Side-chain edits at a nanobody interface with a Bacteroidota cupin

The site on this cupin from Bacteroidota poses a problem of mixed chemistry. A short helix presents leucines and a threonine among charged side chains, and the neighbouring strands and loops add further acids and bases. A nanobody must cover the nonpolar patches while accommodating the charges between them. All structures and effects on binding described here come from computation, and none has been measured.

Target sequence, possibly one domain of the protein: MIIKDILDQLTLSDRPVARVIRSSPQFKTLIIALKAGMVWPNHKATLPTILIVTEGSVVYKKGDRQVQLNKHDDYQIPVDIIHSLKAEEDSICILIQG

Starting nanobody sequence: QVQLVESGGGLVQAGGSLRLSCAASGFTSPINSAAWYRQAPGKEREWVAAIIFRNGEIKYADSVKGRFTISRDNAKNTVYLQMNSLKPEDTAVYYCYVTSYRQYWGQGTQVTVSA

The two are predicted to dock like this:
Amino acid sequence: MIIKDILDQLTLSDRPVARVIRSSPQFKTLIIALKAGMVWPNHKATLPTILIVTEGSVVYKKGDRQVQLNKHDDYQIPVDIIHSLKAEEDSICILIQG
Amino acid sequence: QVQLVESGGGLVQAGGSLRLSCAASGFTSPINSAAWYRQAPGKEREWVAAIIFRNGEIKYADSVKGRFTISRDNAKNTVYLQMNSLKPEDTAVYYCYVTSYRQYWGQGTQVTVSA
């Protein structure tokens, strides 16, 4: 019930939400959900990350650069680079780290 | 086709009450949760109240606690917002938000509270 659970969590939240799907010493898989207009604020990834947009669209921002990611797009987020995500539409993303 | 239709908005004097309804139709999967949002002119959309269908968990924004009540009628596939002791600050377009495997928004209903 991964999708239903993250969306219930989002329904109760005024901020973007995340859940760990699976974790091991080498890998961590997350799901995140945002309503349109929500921002995941500036942060750094501590592991190499693949972001996959499964629903909606988000803008990845690094410094002055912006990359729009639509449904079914993927993007590699490098370690230790400050970035943020803004949802242009109601969005669900999967993050694979490791 | 999925539709969410809000109704029950209107003009009311401060201290009055309104009951908003959100009728959901065209869903092929059960509704999991619902919320009400509102947006006043020149402001960001504000979360107001939410209900989780499977366990009945309810939360309210601090600004409406004790005055607003969210509820549902499973037989009618409808979500309600009872708004009591209305204030001019409650003036906004109110939006129904519903989840299943996706997020869905209604088109909004205007609530205007006059002094």

Residues are numbered sequentially along each chain, not by an antibody scheme. Every edit is in the binder, and each variant is built on and compared with the best design so far, initially the starting sequence.

The first variant is Asn32His, and the predicted outcome is essentially no change in affinity. Binder Asn32, in CDR1, rests against target Lys4. Histidine keeps that contact and adds a hydrogen bond to target Asp8, which may be too exposed to water to count for much. The edit is not kept.

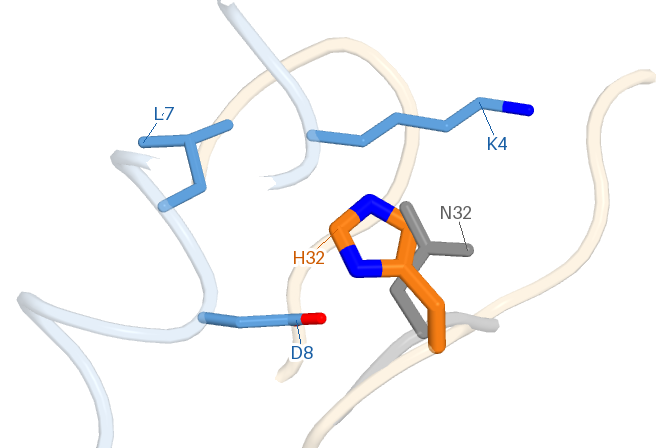
Asn32His near target Lys4, Leu7 and Asp8, with the old side chain gray, the new one orange and target residues blue, as in all close-ups. In every panel, a dashed line is a polar contact in that particular model; the text goes by what most predictions agree on, which may be fewer bonds.

In this model, Ile52Val appears to leave the binder no better or worse at binding. The CDR2 isoleucine lies across target Asp8, Thr11 and Leu12. Valine, one carbon shorter, gives up Thr11 but retains the others, suggesting that a smaller branched side chain suffices. Isoleucine stays.

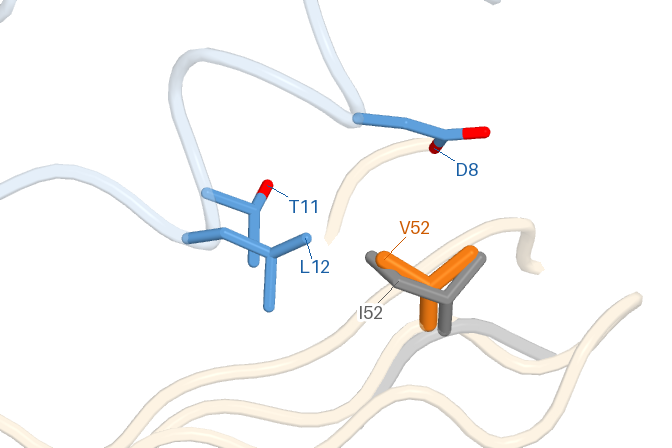
Ile52Val beside target Asp8, Thr11 and Leu12.

Tyr97Trp is computed to be neutral for binding. The CDR3 tyrosine contacts target Thr11 and Lys35, and the larger indole also reaches target Leu10. That addition may be offset elsewhere: binder Trp47 loses its hydrogen bond to the target Thr11 backbone, and binder Ala50 and Trp105 part from target Leu12 and Lys35, respectively. The starting design stands.

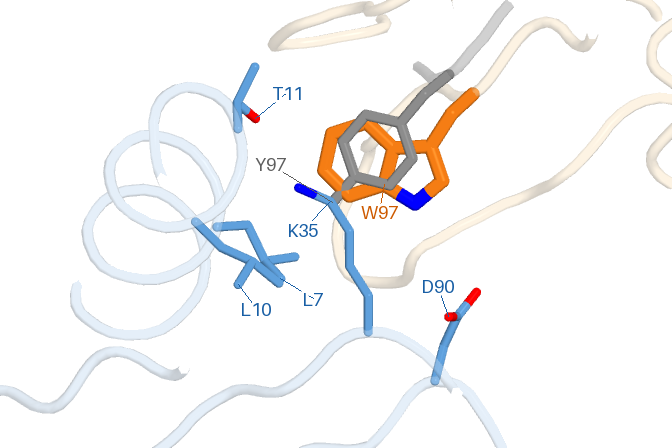
Tyr97Trp among target Leu7, Leu10, Thr11, Lys35 and Asp90.

For Gln103Met, the predicted outcome is a gain of affinity. The CDR3 glutamine touches target Leu7 and Asp90, while methionine extends its reach to target Ser91 and Ile92. A flexible, nonpolar side chain probably suits the space between leucine and isoleucine better than an amide, even though binder Ala50 and Trp105 lose their packing on target Leu12 and Lys35. Met103 is carried forward.

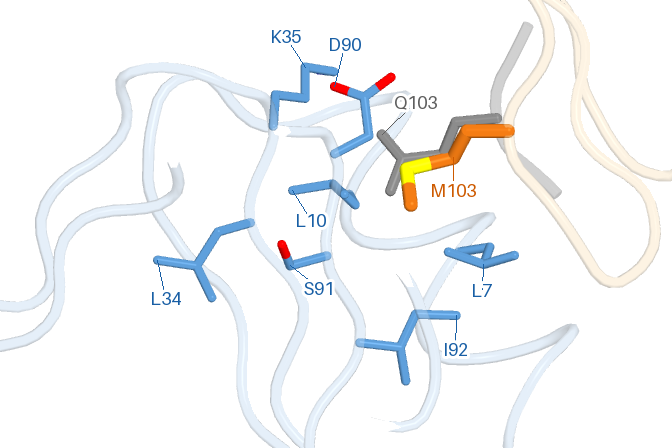
Gln103Met with target Leu7, Leu10, Lys35, Asp90, Ser91 and Ile92.

The modelled effect of Asn32Val/Tyr101His is to leave the binder far worse at binding. Beforehand, binder Asn32 and CDR3 Tyr101 both meet target Lys4, with the tyrosine also covering target Ile3. Afterwards, the complex cannot be placed reliably, so no new contacts can be described. The two edits cannot be separated, and both are dropped.

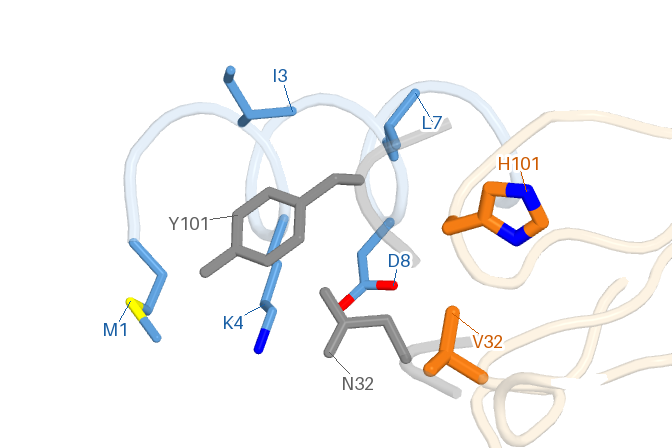
Asn32Val/Tyr101His near target Met1, Ile3, Lys4, Leu7 and Asp8.

Ile52Val, now alongside Met103, amounts to no real change in predicted binding. Valine again holds target Asp8 and Leu12 while releasing Thr11, so the extra carbon of isoleucine still seems dispensable. The best design so far is unchanged.

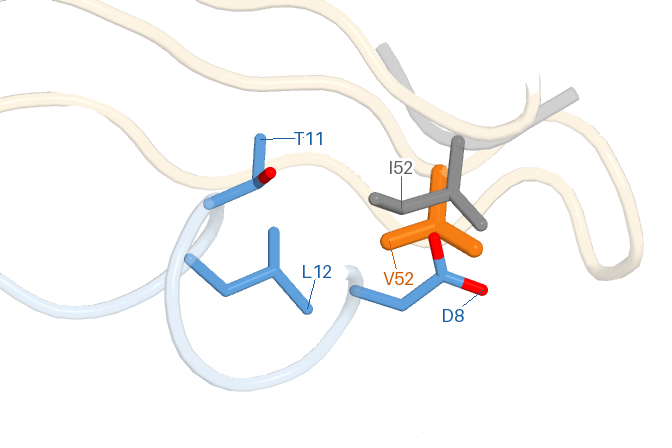
Ile52Val against target Asp8, Thr11 and Leu12.

For Tyr97Trp in the Met103 background, the prediction is a gain of affinity. Tryptophan preserves the tyrosine's contacts with target Thr11 and Lys35 and adds a hydrogen bond to target Asp90, presumably through its indole NH. Binder Ser33 loses its hydrogen bond to target Asp8. The earlier, neutral Tyr97Trp variant lacked the Asp90 bond, which suggests that the ring's value depends on how its surroundings position it. Trp97 is carried forward.

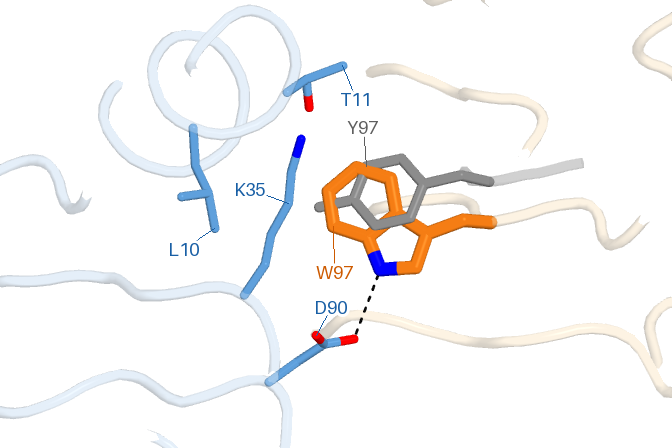
Tyr97Trp with target Leu10, Thr11, Lys35 and Asp90.

In the model, Ile52Pro leaves the binder worse at binding. Of the isoleucine's partners, target Asp8, Thr11 and Leu12, proline keeps only the last, and binder Glu57 also comes away from Leu12. Unlike valine, proline constrains the backbone and removes its NH, so it may reshape CDR2 as well as cover less of the helix. It is discarded.

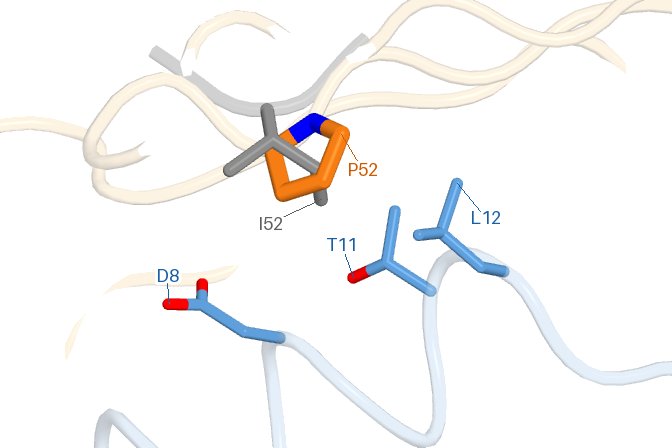
Ile52Pro next to target Asp8, Thr11 and Leu12.

Asn32His, made with Trp97 and Met103 in place, is a computed loss for binding. Histidine touches target Lys4 as asparagine does, but this time forms no hydrogen bond to target Asp8. Its extra bulk may be tolerable only when such a bond compensates. Asparagine remains.

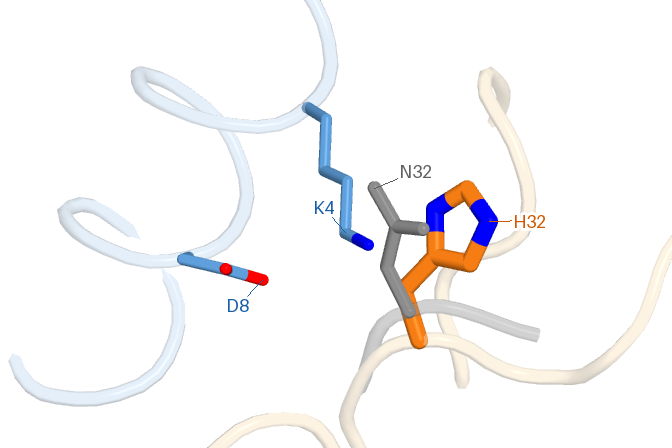
Asn32His beside target Lys4 and Asp8.

For Tyr101Phe/Arg102Ala, a loss of affinity is predicted. Binder Tyr101 covers target Ile3 and Lys4, whereas phenylalanine only grazes target Ile3 and Leu7. Binder Arg102 forms a salt bridge with target Glu55, though it also lies near the positive charge of target Lys71. Alanine removes both attraction and repulsion and merely brushes Leu7. Either edit could account for the loss, and neither is kept.

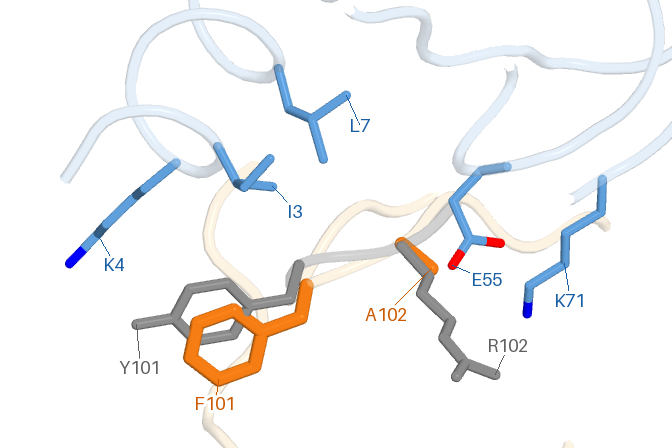
Tyr101Phe/Arg102Ala among target Ile3, Lys4, Leu7, Glu55 and Lys71.

According to the model, Thr99Met makes the binder much worse at binding. The CDR3 threonine sits against target Leu7, and with methionine no dependable arrangement of the complex emerges. A long side chain may simply not fit so close to the helix, although there are no contacts to confirm this. Threonine is retained.

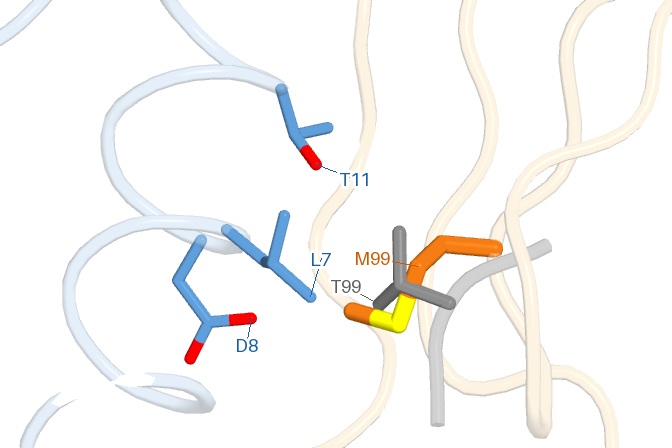
Thr99Met near target Leu7, Asp8 and Thr11.

Asn32Tyr comes out as a large loss for predicted binding. Tyrosine still contacts target Lys4, but binder Tyr101 loses both that residue and target Ile3. Meanwhile, framework Trp47 gains contacts with target Leu12 and Asp14 and a hydrogen bond to the Thr11 backbone. The bulky ring seems to shift the binder toward the far end of the helix. The edit is set aside.

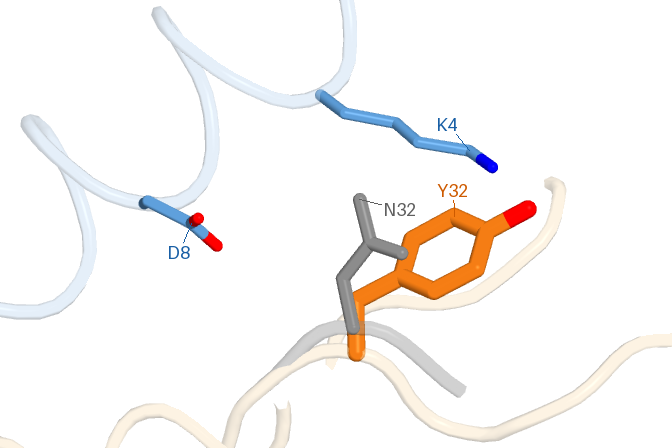
Asn32Tyr beside target Lys4 and Asp8.

For Ala34Leu, the predicted outcome is lower affinity. Both side chains at this CDR1 position make only marginal contact with target Thr11, so the effect is probably indirect. Binder Asn32 leaves target Lys4, binder Tyr101 leaves target Ile3, and binder Lys59 loses a hydrogen bond to the target Leu12 backbone. New contacts from binder Trp47 to target Thr11, Leu12 and Ser13 apparently do not compensate. Alanine stays.

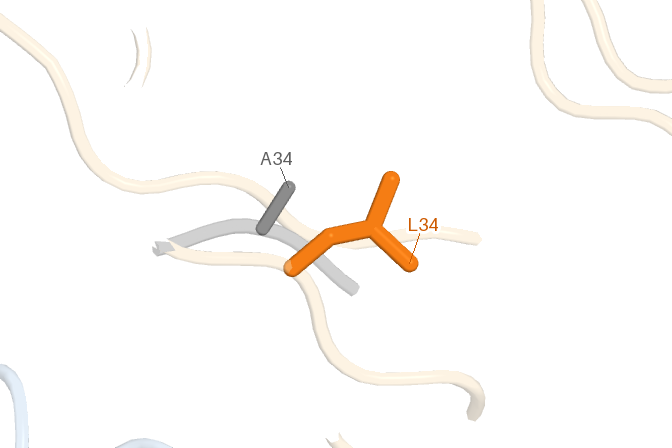
Ala34Leu, with no target residue close enough to be drawn.

In this model, Ile52Val/Arg54Lys appears to make the binder better at binding. Valine here keeps all of the isoleucine's partners, target Asp8, Thr11 and Leu12. In CDR2, binder Arg54 forms salt bridges with target Asp5 and Asp8, while lysine pairs only with Asp5, and framework Tyr37 stops packing against target Lys35. These contacts do not explain the gain. Valine alone was neutral in earlier backgrounds, but lysine is not tested alone, so the credit belongs to the pair. Both are carried forward.

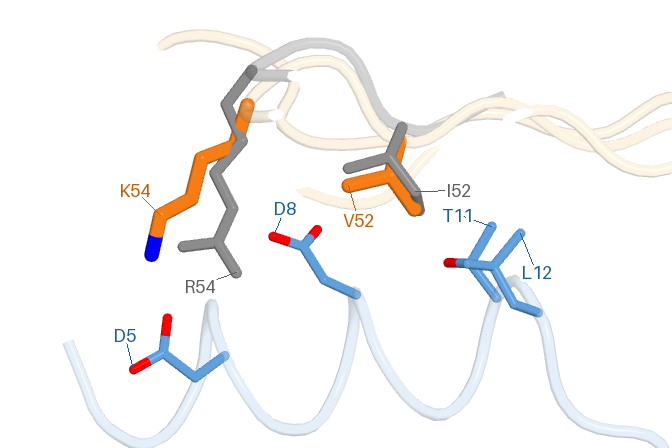
Ile52Val/Arg54Lys with target Asp5, Asp8, Thr11 and Leu12.

Asn32Lys is computed to be a major loss for binding. It replaces a neutral contact with a positive charge beside target Lys4, and repulsion plausibly displaces the binder. The salt bridge from binder Lys54 to target Asp5 disappears, as do the contact of binder Thr99 with target Leu7 and the hydrogen bond from binder Lys59 to target Leu12. Framework Tyr37 and Trp47 gain contacts, but the edit is not adopted.

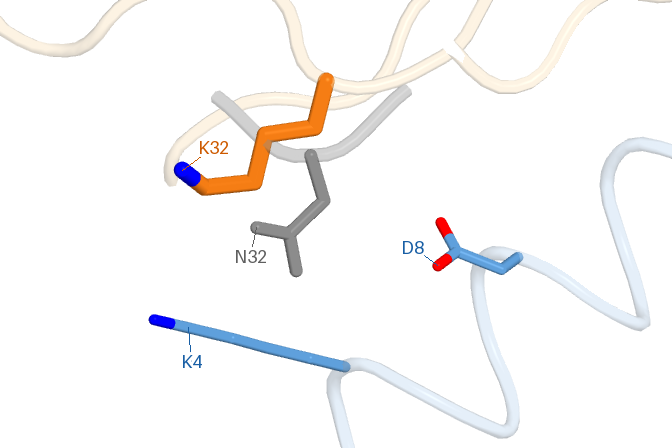
Asn32Lys near target Lys4 and Asp8.

For the reversion Trp97Tyr, the predicted outcome is a loss of affinity. Tyrosine keeps target Thr11 and Lys35 but lacks the hydrogen bond to target Asp90, and binder Tyr101 slips off target Ile3. Added packing by binder Ser33 and Tyr37 seems insufficient in exchange. This supports the inference that tryptophan helps when it reaches Asp90, and Trp97 is retained.

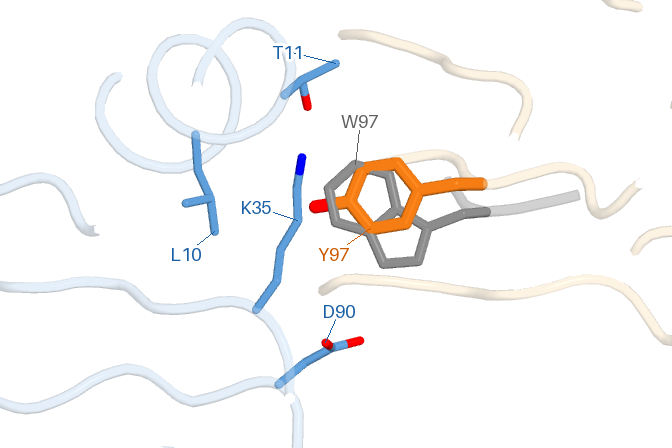
Trp97Tyr among target Leu10, Thr11, Lys35 and Asp90.

As modelled, Asn32Ser leaves the binder about equally good at binding. Serine maintains the contact with target Lys4 and adds a hydrogen bond to target Asp8, while binder Ser29 gains one to Lys4. A small, neutral, polar side chain appears to fit here, although the added bonds bring no clear benefit. Asparagine is kept.

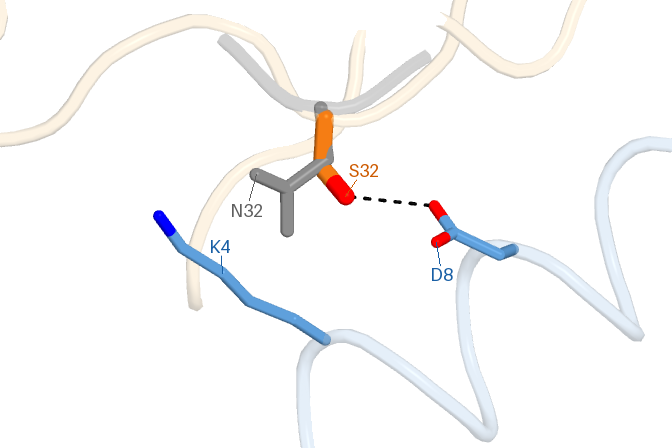
Asn32Ser beside target Lys4 and Asp8.

Lys59Tyr proves neutral for predicted binding. The CDR2 lysine lies against target Leu12 and hydrogen bonds to its backbone, whereas tyrosine scarcely reaches it. New packing of binder Trp47 on target Leu12 and Ser13, and of binder Tyr37 on target Lys35, may balance the loss. Lysine stays.

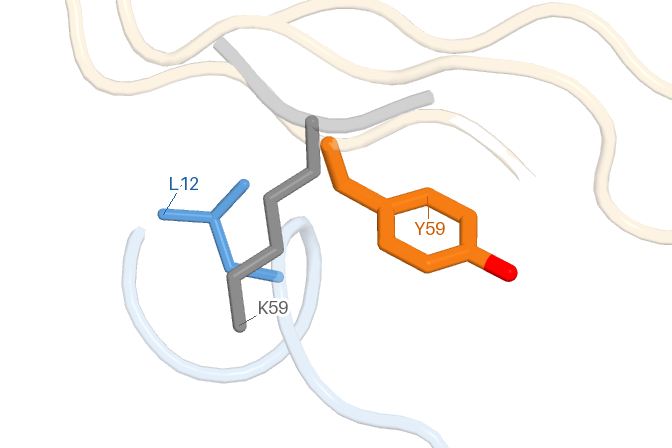
Lys59Tyr next to target Leu12.

For Arg102Tyr, the prediction is a drop in affinity. Tyrosine still contacts target Glu55 but cannot form the arginine's salt bridge, and relief from the like charge of target Lys71 does not seem to repay that. This agrees with the earlier variant containing Arg102Ala. Arginine is retained.

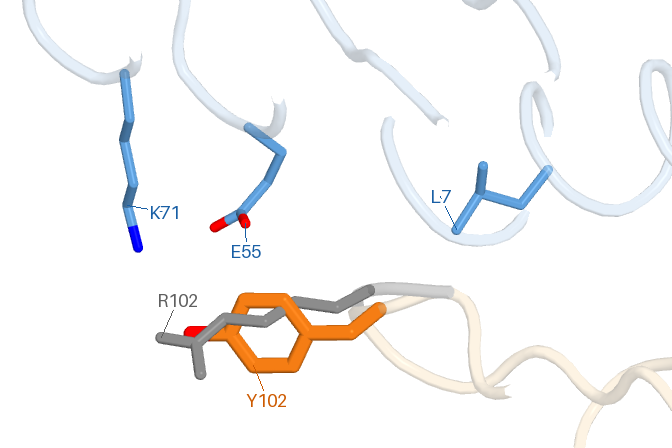
Arg102Tyr with target Leu7, Glu55 and Lys71.

The best design overall is Ile52Val/Arg54Lys/Tyr97Trp/Gln103Met. Its interface is modelled with confidence, and it is predicted to bind far better than the starting nanobody.

Final sequence: QVQLVESGGGLVQAGGSLRLSCAASGFTSPINSAAWYRQAPGKEREWVAAIVFKNGEIKYADSVKGRFTISRDNAKNTVYLQMNSLKPEDTAVYYCWVTSYRMYWGQGTQVTVSA

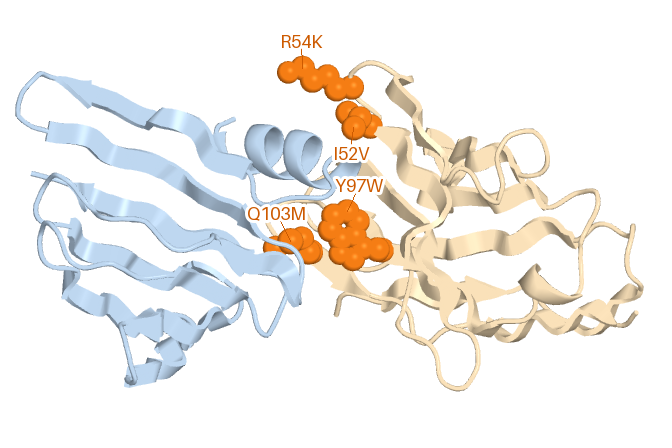
The final complex, with the target pale blue, the binder pale orange and side chains that differ from the start as orange spheres.

For this target, the predictions favor a CDR3 with flexible, nonpolar Met103 between target Leu7 and Ile92, accompanied by Trp97 covering target Thr11 and Lys35 and hydrogen bonding to Asp90. They also favor compact Thr99 against target Leu7 and a positive charge at binder position 102 facing target Glu55. Binder Tyr101 covers target Ile3 and Lys4, although it is never edited alone. In CDR2, they favor a branched aliphatic side chain at position 52 over target Leu12 and, with valine there, Lys54 opposite target Asp5. Binder position 59 accepts lysine or tyrosine, while position 32 is best kept small, neutral and polar, as asparagine or serine. The binder changes to avoid, on these predictions, are a bulky ring or positive charge at 32, added bulk at 34 or 99, proline at 52, and loss of the charge at 102.